Designing a minibinder against a Clp R domain

The target is a Clp R domain-containing protein from Bacteroidota, and the sequence shown may be just one domain of it.

Target sequence: MSTLTLNESMKTAVEIAQSLAKEYYNEYFYPAHLLRALLHKDVGLRSYLEVIGKDVGYFMEWAEVRMEECPKAAKTKETITGDEKVKLVFEEADNIRIKLGLDLVSPICVIAALSKPGVAFSSEQLKSLPLKEKEVLEENSNIR

Starting binder, 76 residues: QSYKEQAKKLLEEIARKHGLTEEQFIILRVYVRENPGLTIEQLRKELEKMAVILKEFEKGKNKGGGGKSLLKLLKQ

Backbone model:
Amino acid sequence: MSTLTLNESMKTAVEIAQSLAKEYYNEYFYPAHLLRALLHKDVGLRSYLEVIGKDVGYFMEWAEVRMEECPKAAKTKETITGDEKVKLVFEEADNIRIKLGLDLVSPICVIAALSKPGVAFSSEQLKSLPLKEKEVLEENSNIR
Amino acid sequence: QSYKEQAKKLLEEIARKHGLTEEQFIILRVYVRENPGLTIEQLRKELEKMAVILKEFEKGKNKGGGGKSLLKLLKQ
């Protein structure tokens, strides 16, 4: 389930990802739901992405295409947990947290993890997502 | 059928007809999200036009053409 290392913004993002999975009739929330949730205004990542020159609307549509492709549930559950790939995302986000010297996993850590080929998305999928881990982390290295 | 479902079907139809790349498809989805006041008929006309322009830009980029700025036309 959740680890005790998430900051409040990231906890909010997980709750939104669960709501999105319900909206899309998915049995689990997947990395695409997590990406879409990170872009919600209440998470606070939008302005950062805009500062580094990213088109948030494009990212939202990119994620939504993939949410539409996720497996549908036979029955809607009250509580939706993350898919195994979401676990891999959080493991990599925790590695990034450690490298940055942070106490808690933040939205920056998670979106950086999502941008890495082979964690959640293949290299082929990421060809159309203009976000590199280096871009995310270099701008954030001076913000603690 | 709801407007959202009709727009989604239209996007898929246009993507298939013109052989859009993933990036090009997503650009059209952004256009639809940003233009909620258009009818499906109006969307079709605009999306067809955009699809042609995006494929033309793709050909010019691949052949090293530095001719015309496609971005100005898309932002009208």
């Amino acid at each position: 389930m959740s680890t005790l290392t998430l900051n409040e913004s990231m906890k909010t993002a997980v709750e939104i990802a669960q709501s999105l999975a319900k909206e899309y009739y998915n049995e689990y929330f997947y990395p695409a739901h997590l990406l879409r949730a990170l872009l919600h205004k209440d998470v606070g990542l939008r302005s950062y992405l805009e500062v580094i020159g990213k088109d948030v609307g494009y990212f939202m549509e990119w994620a939504e295409v993939r949410m539409e492709e996720c497996p549908k549930a036979a029955k809607t559950k009250e509580t939706i947990t993350g898919d195994e790939k979401v676990k891999l995302v959080f493991e990599e986000a925790d590695n990034i947290r450690i490298k940055l010297g942070l106490d808690l996993v933040s939205p920056i850590c998670v979106i950086a993890a999502l941008s890495k080929p082979g964690v959640a998305f293949s290299s082929e999928q990421l060809k159309s997502l203009p976000l590199k881990e280096k871009e995310v982390l270099e701008e954030n290295s001076n913000i603690r | 059928q709801s407007y959202k479902e009709q727009a989604k079907k239209l996007l898929e139809e246009i993507a298939r007809k013109h052989g859009l790349t993933e990036e090009q498809f997503i650009i059209l989805r952004v256009y639809v999200r940003e233009n909620p006041g258009l009818t499906i008929e109006q969307l079709r006309k605009e999306l067809e036009k955009m699809a042609v322009i995006l494929k033309e830009f793709e050909k010019g980029k691949n052949k090293g053409g530095g001719g015309k700025s496609l971005l100005k036309l898309l932002k009208q």

The site centres on the target's helix from Gly57 to Glu68, where Tyr58, Trp62 and Val65 offer nonpolar surface among the acidic Glu61, Glu64 and Glu68 and the basic Arg66. Loop residues, including Ser128, lie alongside. The starting binder meets this surface mainly with its second helix.

All structures and effects on binding here are computed estimates, presumably reasonable but not measured. Each variant is made from the baseline, the best design so far, and compared with it.

1. What happens when binder helix 2 takes the mutations F25I/I26H/R29K?

Prediction: The variant scores far below the starting design, which remains the baseline. Originally, binder Phe25 rests on target Val65, Ile26 on Tyr58, Glu61 and Trp62, and Arg29 forms salt bridges with Glu61, Glu64 and Glu68. The variant cannot be placed reliably on the target. Poorer nonpolar packing and lysine's shorter reach may both contribute, but their effects cannot be separated.

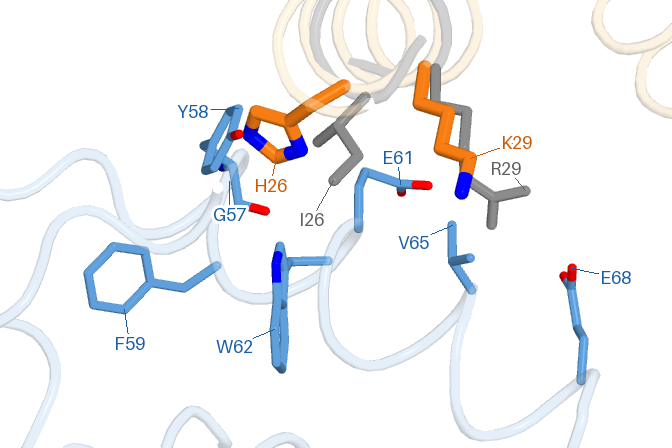
I26H and R29K overlaid on the earlier pose near target Tyr58, Glu61, Trp62 and Val65, with old side chains gray, new ones orange and target residues blue. Only one of the repeated predictions is pictured each time, with dashes for its possible hydrogen bonds; the description keeps to bonds found in a majority of the models.

2. How does K68Q, which removes a positive charge from binder helix 4, fare?

Prediction: Computed binding goes up, and this becomes the baseline. Neither the lysine nor the glutamine holds a consistent contact with the target, so the contacts leave the gain unexplained.

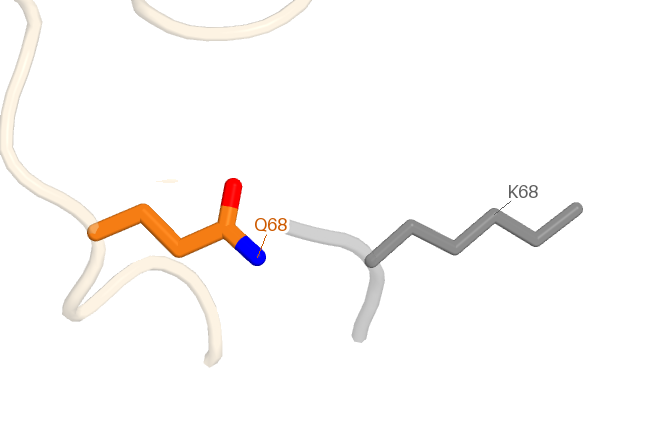
K68Q, with the old binder overlaid on the new pose and no target residue close enough to draw.

3. What does K8V do in binder helix 1?

Prediction: The modelled interaction gets much weaker, so Lys8 stays. This binder lysine can form a salt bridge with target Glu68, whereas the valine variant has no dependable bound arrangement. A short, uncharged side chain cannot make that ion pair, which may explain the loss.

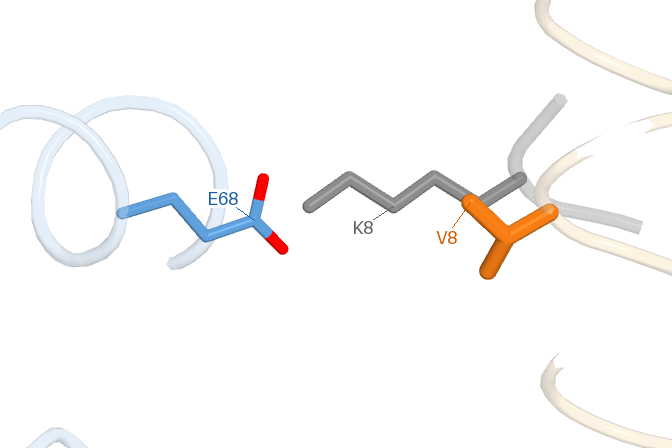
K8V beside target Glu68.

4. What follows from E23Q/G65M/K75R, in the binder's helix 2, a loop and helix 4 respectively?

Prediction: The variant scores above the baseline, and all three mutations are carried forward. Binder residue 23 shifts its packing from target Tyr58 to Ser128, while residue 65 still has no lasting contact. Arg75 pairs with target Asp55, which Lys75 did not, and binder Gln68 gains a hydrogen bond to the backbone of target Gly53. Helix 4 may now provide a second anchor, though no single mutation can be credited.

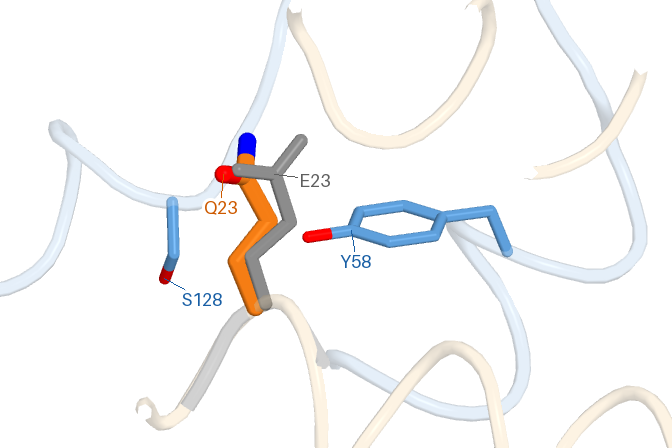
E23Q with target Tyr58 and Ser128.

5. How does the design respond to R33V in helix 2?

Prediction: Computed binding drops sharply, and the mutation is discarded. In the baseline, binder Arg33 forms a salt bridge with target Glu61; with valine, no convincing complex emerges. This acidic patch probably needs a long, positively charged partner.

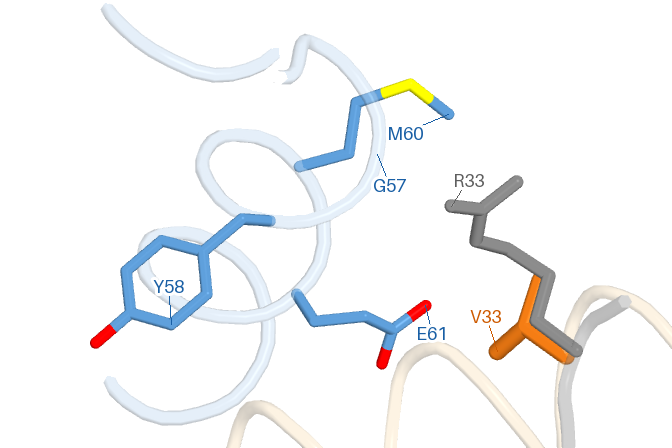
R33V overlaid on the earlier pose near target Gly57, Tyr58, Met60 and Glu61.

6. What is the effect of I27V, which trims one carbon from a helix 2 side chain?

Prediction: The modelled interaction gets stronger, and Val27 joins the baseline. Isoleucine and valine alike only graze target Tyr58, so the contacts offer no clear reason.

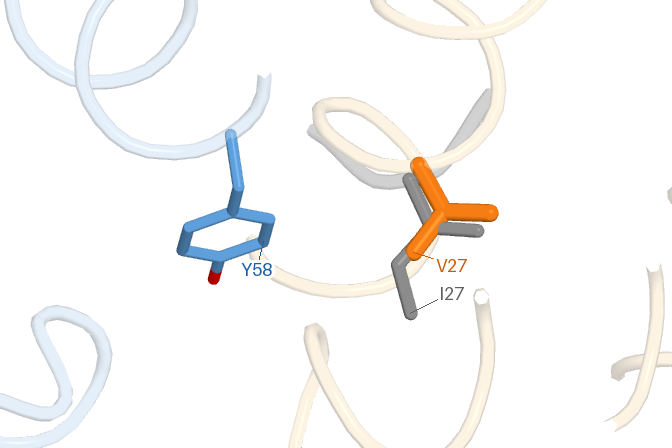
I27V next to target Tyr58.

7. Where does V30R/R75Y, in binder helices 2 and 4, stand against the baseline?

Prediction: It scores far below, and neither mutation is kept. Binder Val30 had nestled against target Tyr58 and Glu61, and Arg75 had paired with Asp55; now the binder's placement is uncertain. Arginine may crowd the space that valine fills, and tyrosine lacks the charge for a salt bridge. Either or both could be responsible.

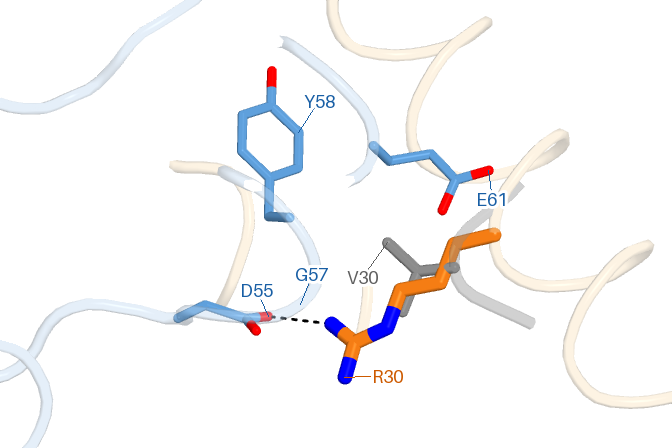
V30R among target Asp55, Gly57, Tyr58 and Glu61.

8. What comes of F25Y, which adds a hydroxyl to a ring in helix 2?

Prediction: Computed binding is about the same, and the baseline keeps Phe25. Phenylalanine lies against target Val65, while tyrosine only brushes it. Binder Lys8 gains a salt bridge with target Glu68 as Arg29 loses one with Glu64, changes that may offset each other.

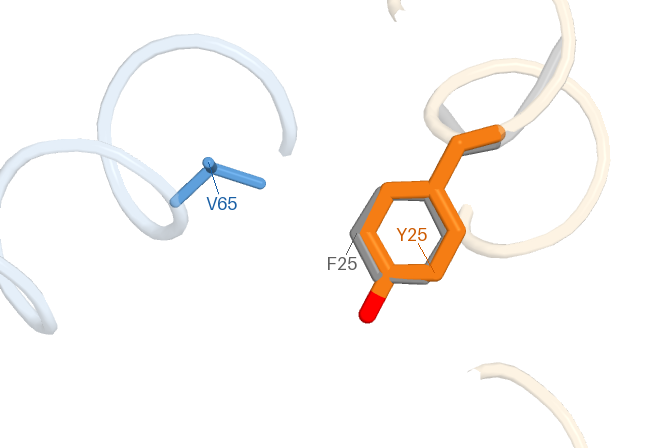
F25Y beside target Val65.

9. What about the helix 2 pair Q23D/F25Y?

Prediction: Computed binding goes up, and both mutations enter the baseline. Binder Asp23 keeps the packing against target Ser128 and adds a hydrogen bond to Tyr58. Tyr25 sits against target Val65, and binder Lys8 again gains its bridge to Glu68. Since F25Y alone changed little, the gain likely involves Asp23, whose carboxylate suits a tyrosine hydroxyl, although the two mutations may cooperate.

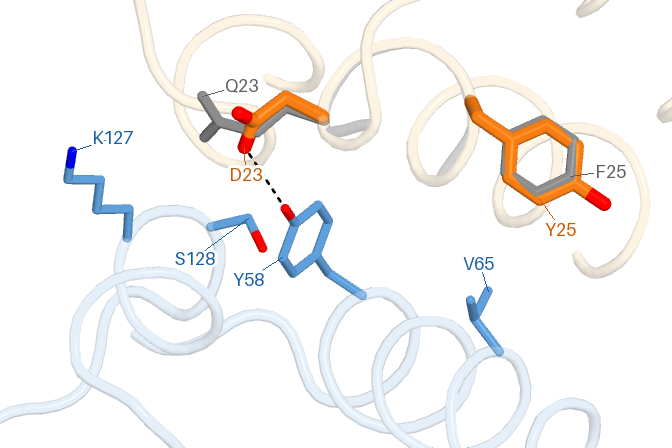
Q23D/F25Y with target Tyr58, Val65, Lys127 and Ser128.

10. How does K4R, exchanging one basic residue for another in helix 1, compare?

Prediction: It scores level with the baseline and is not adopted. Binder Lys4 has no regular partner on the target, and Arg4 merely skims the target's Glu23, Tyr24 and Glu64, apparently too lightly to matter.

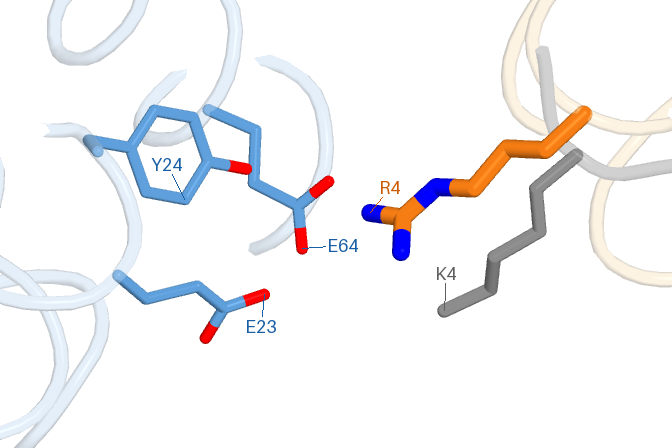
K4R near target Glu23, Tyr24 and Glu64.

11. What happens when K61F puts an aromatic ring in a binder loop?

Prediction: The modelled interaction becomes far weaker, so binder Lys61 is retained. The lysine has no persistent target contact, yet the variant finds no reliable docking position. Contacts do not explain this; an effect on the binder's own shape is one possibility.

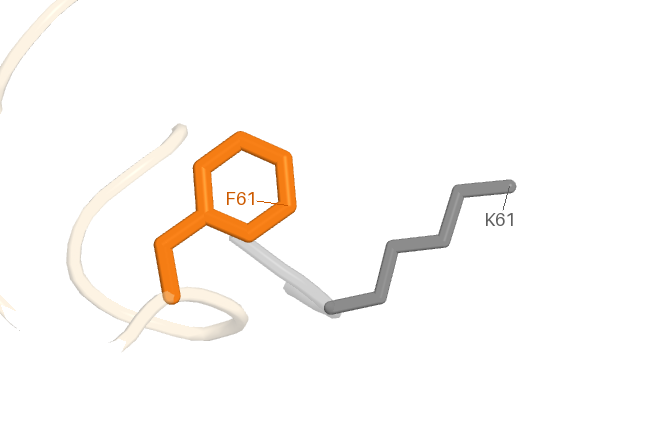
K61F overlaid on the earlier pose, with no target residue near enough to show.

12. What does the charge reversal E12K in binder helix 1 bring?

Prediction: Computed binding hardly moves, and the baseline stands. Neither side chain steadily engages the target, which may be why either charge is tolerated.

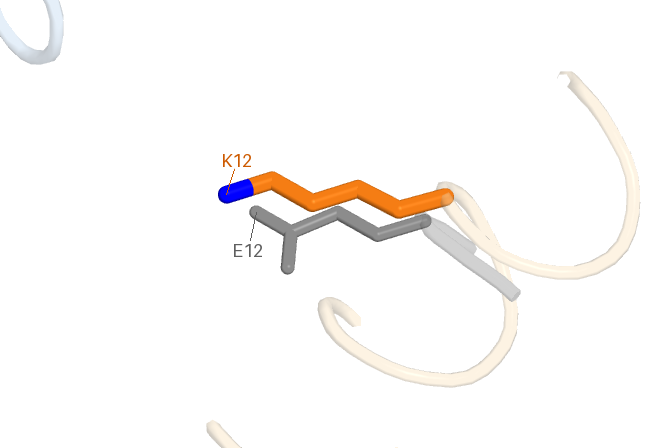
E12K, with no target residue within drawing range.

13. How does R33K in helix 2 turn out?

Prediction: The variant scores below the baseline, and Arg33 stays. The binder's arginine bridges to target Glu61 and Glu64 and leans on Met60, despite the like charge of target Arg36 nearby. Lysine keeps both bridges but packs against Glu61 instead of Met60. Taken with R33V, this suggests that positive charge does part of the work and arginine's larger, flat tip adds useful packing.

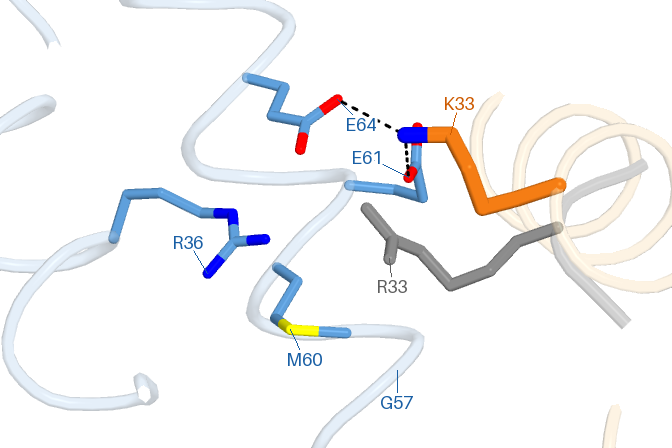
R33K with target Arg36, Met60, Glu61 and Glu64.

14. What is the result of Q68D in binder helix 4?

Prediction: Computed binding goes down steeply, and Gln68 is kept. In this baseline, the glutamine hydrogen-bonds to the backbone of target Gly53 and Asp55 and lies against Lys54, Asp55 and Pro130. Aspartate retains only the packing with Asp55 and Pro130, and a new bond from binder Lys72 to the Gly53 backbone does not compensate. Aspartate is shorter, cannot donate side-chain hydrogen bonds and brings negative charge near Asp55, all plausible costs.

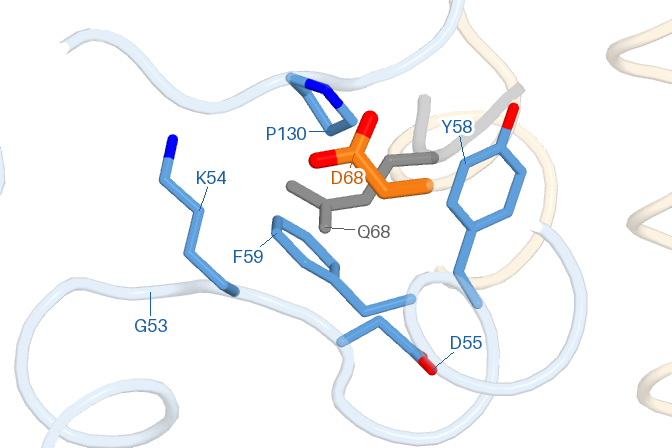
Q68D near target Gly53, Lys54, Asp55 and Pro130.

15. What do the mutations S2T/K4R do at the binder's N-terminal end?

Prediction: The modelled interaction is essentially unchanged, and neither is carried forward. Loop residue 2 makes no stable target contact as serine or threonine. In helix 1, Arg4 adds only a glancing touch on the target's Glu23.

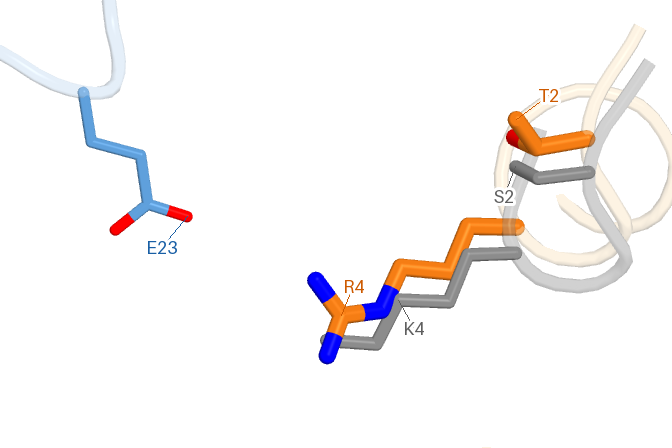
S2T/K4R with target Glu23.

16. How does K45E, a charge reversal in binder helix 3, perform?

Prediction: It scores about even with the baseline, which stays in place. Neither lysine nor glutamate has a sustained target contact here, so the charge seems to matter little.

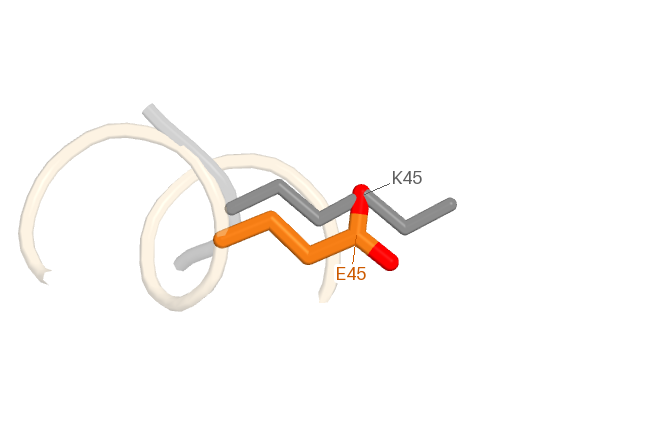
K45E, with no target residue close enough to appear.

17. What results from K8Q/E22Q/R29H, across binder helices 1 and 2?

Prediction: The modelled interaction gets weaker, and the set is dropped. Binder residue 8 loses its salt bridge to target Glu68, and residue 22 trades its bridge to Arg66 for a hydrogen bond. His29 still packs against target Glu61 and Val65, but a hydrogen bond to Glu61 replaces arginine's bridges to Glu61 and Glu68. Binder Arg33 gains packing against Glu61. The lost ion pairs probably account for the decline, in unknown shares.

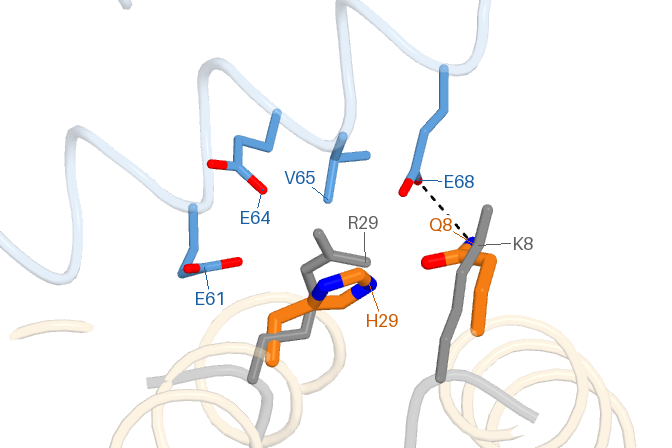
K8Q and R29H facing target Glu61, Glu64, Val65 and Glu68.

18. What happens when L11A shortens a side chain in helix 1?

Prediction: Computed binding holds roughly steady, and the baseline keeps Leu11. Neither residue is in regular contact with the target. Binder Lys8 picks up a salt bridge with target Glu64, without evident benefit.

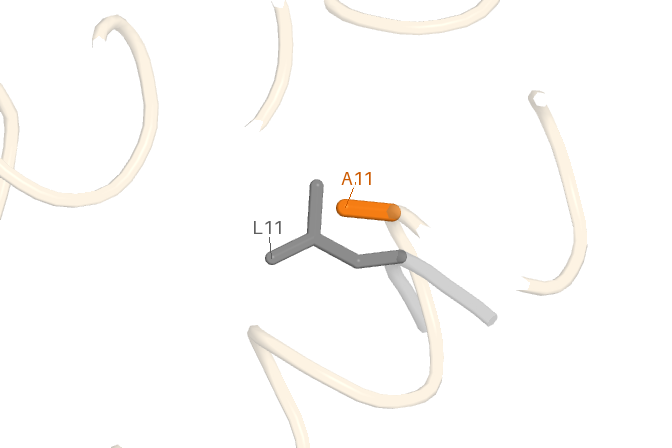
L11A, with no target residue near enough to draw.

19. How does Y25A/R29S in helix 2 compare with the baseline?

Prediction: The variant scores far below it and is set aside. Binder Tyr25 and Arg29 both cover target Val65, and Arg29 also bridges to Glu61 and Glu68. With alanine and serine, no trustworthy bound position is found. These small side chains probably give up both packing and charge pairing, though neither mutation is tested alone.

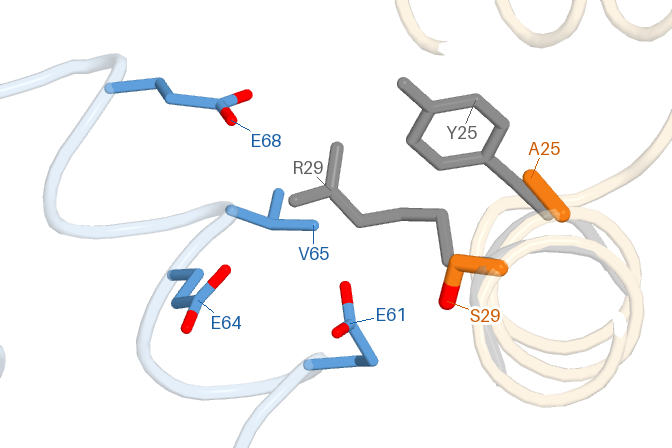
Y25A/R29S overlaid on the earlier pose near target Glu61, Glu64, Val65 and Glu68.

The best design overall is variant 9, which differs from the start by E23D/F25Y/I27V/G65M/K68Q/K75R. It scores far above the starting binder, and its interface is predicted with confidence.

Final sequence: QSYKEQAKKLLEEIARKHGLTEDQYIVLRVYVRENPGLTIEQLRKELEKMAVILKEFEKGKNKGMGGQSLLKLLRQ

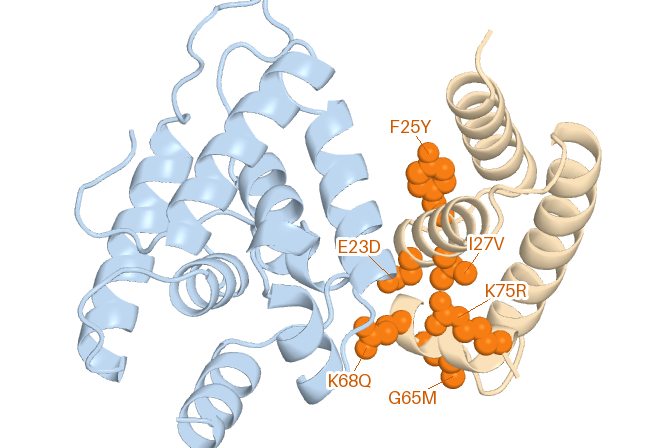
The whole final complex, with the target pale blue, the binder pale orange and side chains that differ from the start as orange spheres.

Against this target, the predictions favor a binder helix that combines nonpolar packing with complementary charges. Binder Ile26 and Val30 cover the area around target Tyr58, and an aromatic ring at position 25 meets Val65. Long basic side chains, Lys8, Arg29 and Arg33, face the target's glutamates, with arginine preferred to lysine at 33. Acidic residues fit at binder positions 22 and 23, opposite target Arg66 and Tyr58. Valine is favored over isoleucine at 27, for unclear reasons.

The predictions also favor a second foothold from binder helix 4, where Gln68 hydrogen-bonds to the target's loop backbone, Leu71 rests on Tyr58 and Arg75 pairs with Asp55. They argue against valine at binder position 8 or 33, aspartate at 68 and phenylalanine at loop position 61. On the less direct evidence of combined mutations, they also discourage shrinking residues 25 and 29, putting polar or bulky side chains at 26 and 30, and removing the charges that form salt bridges.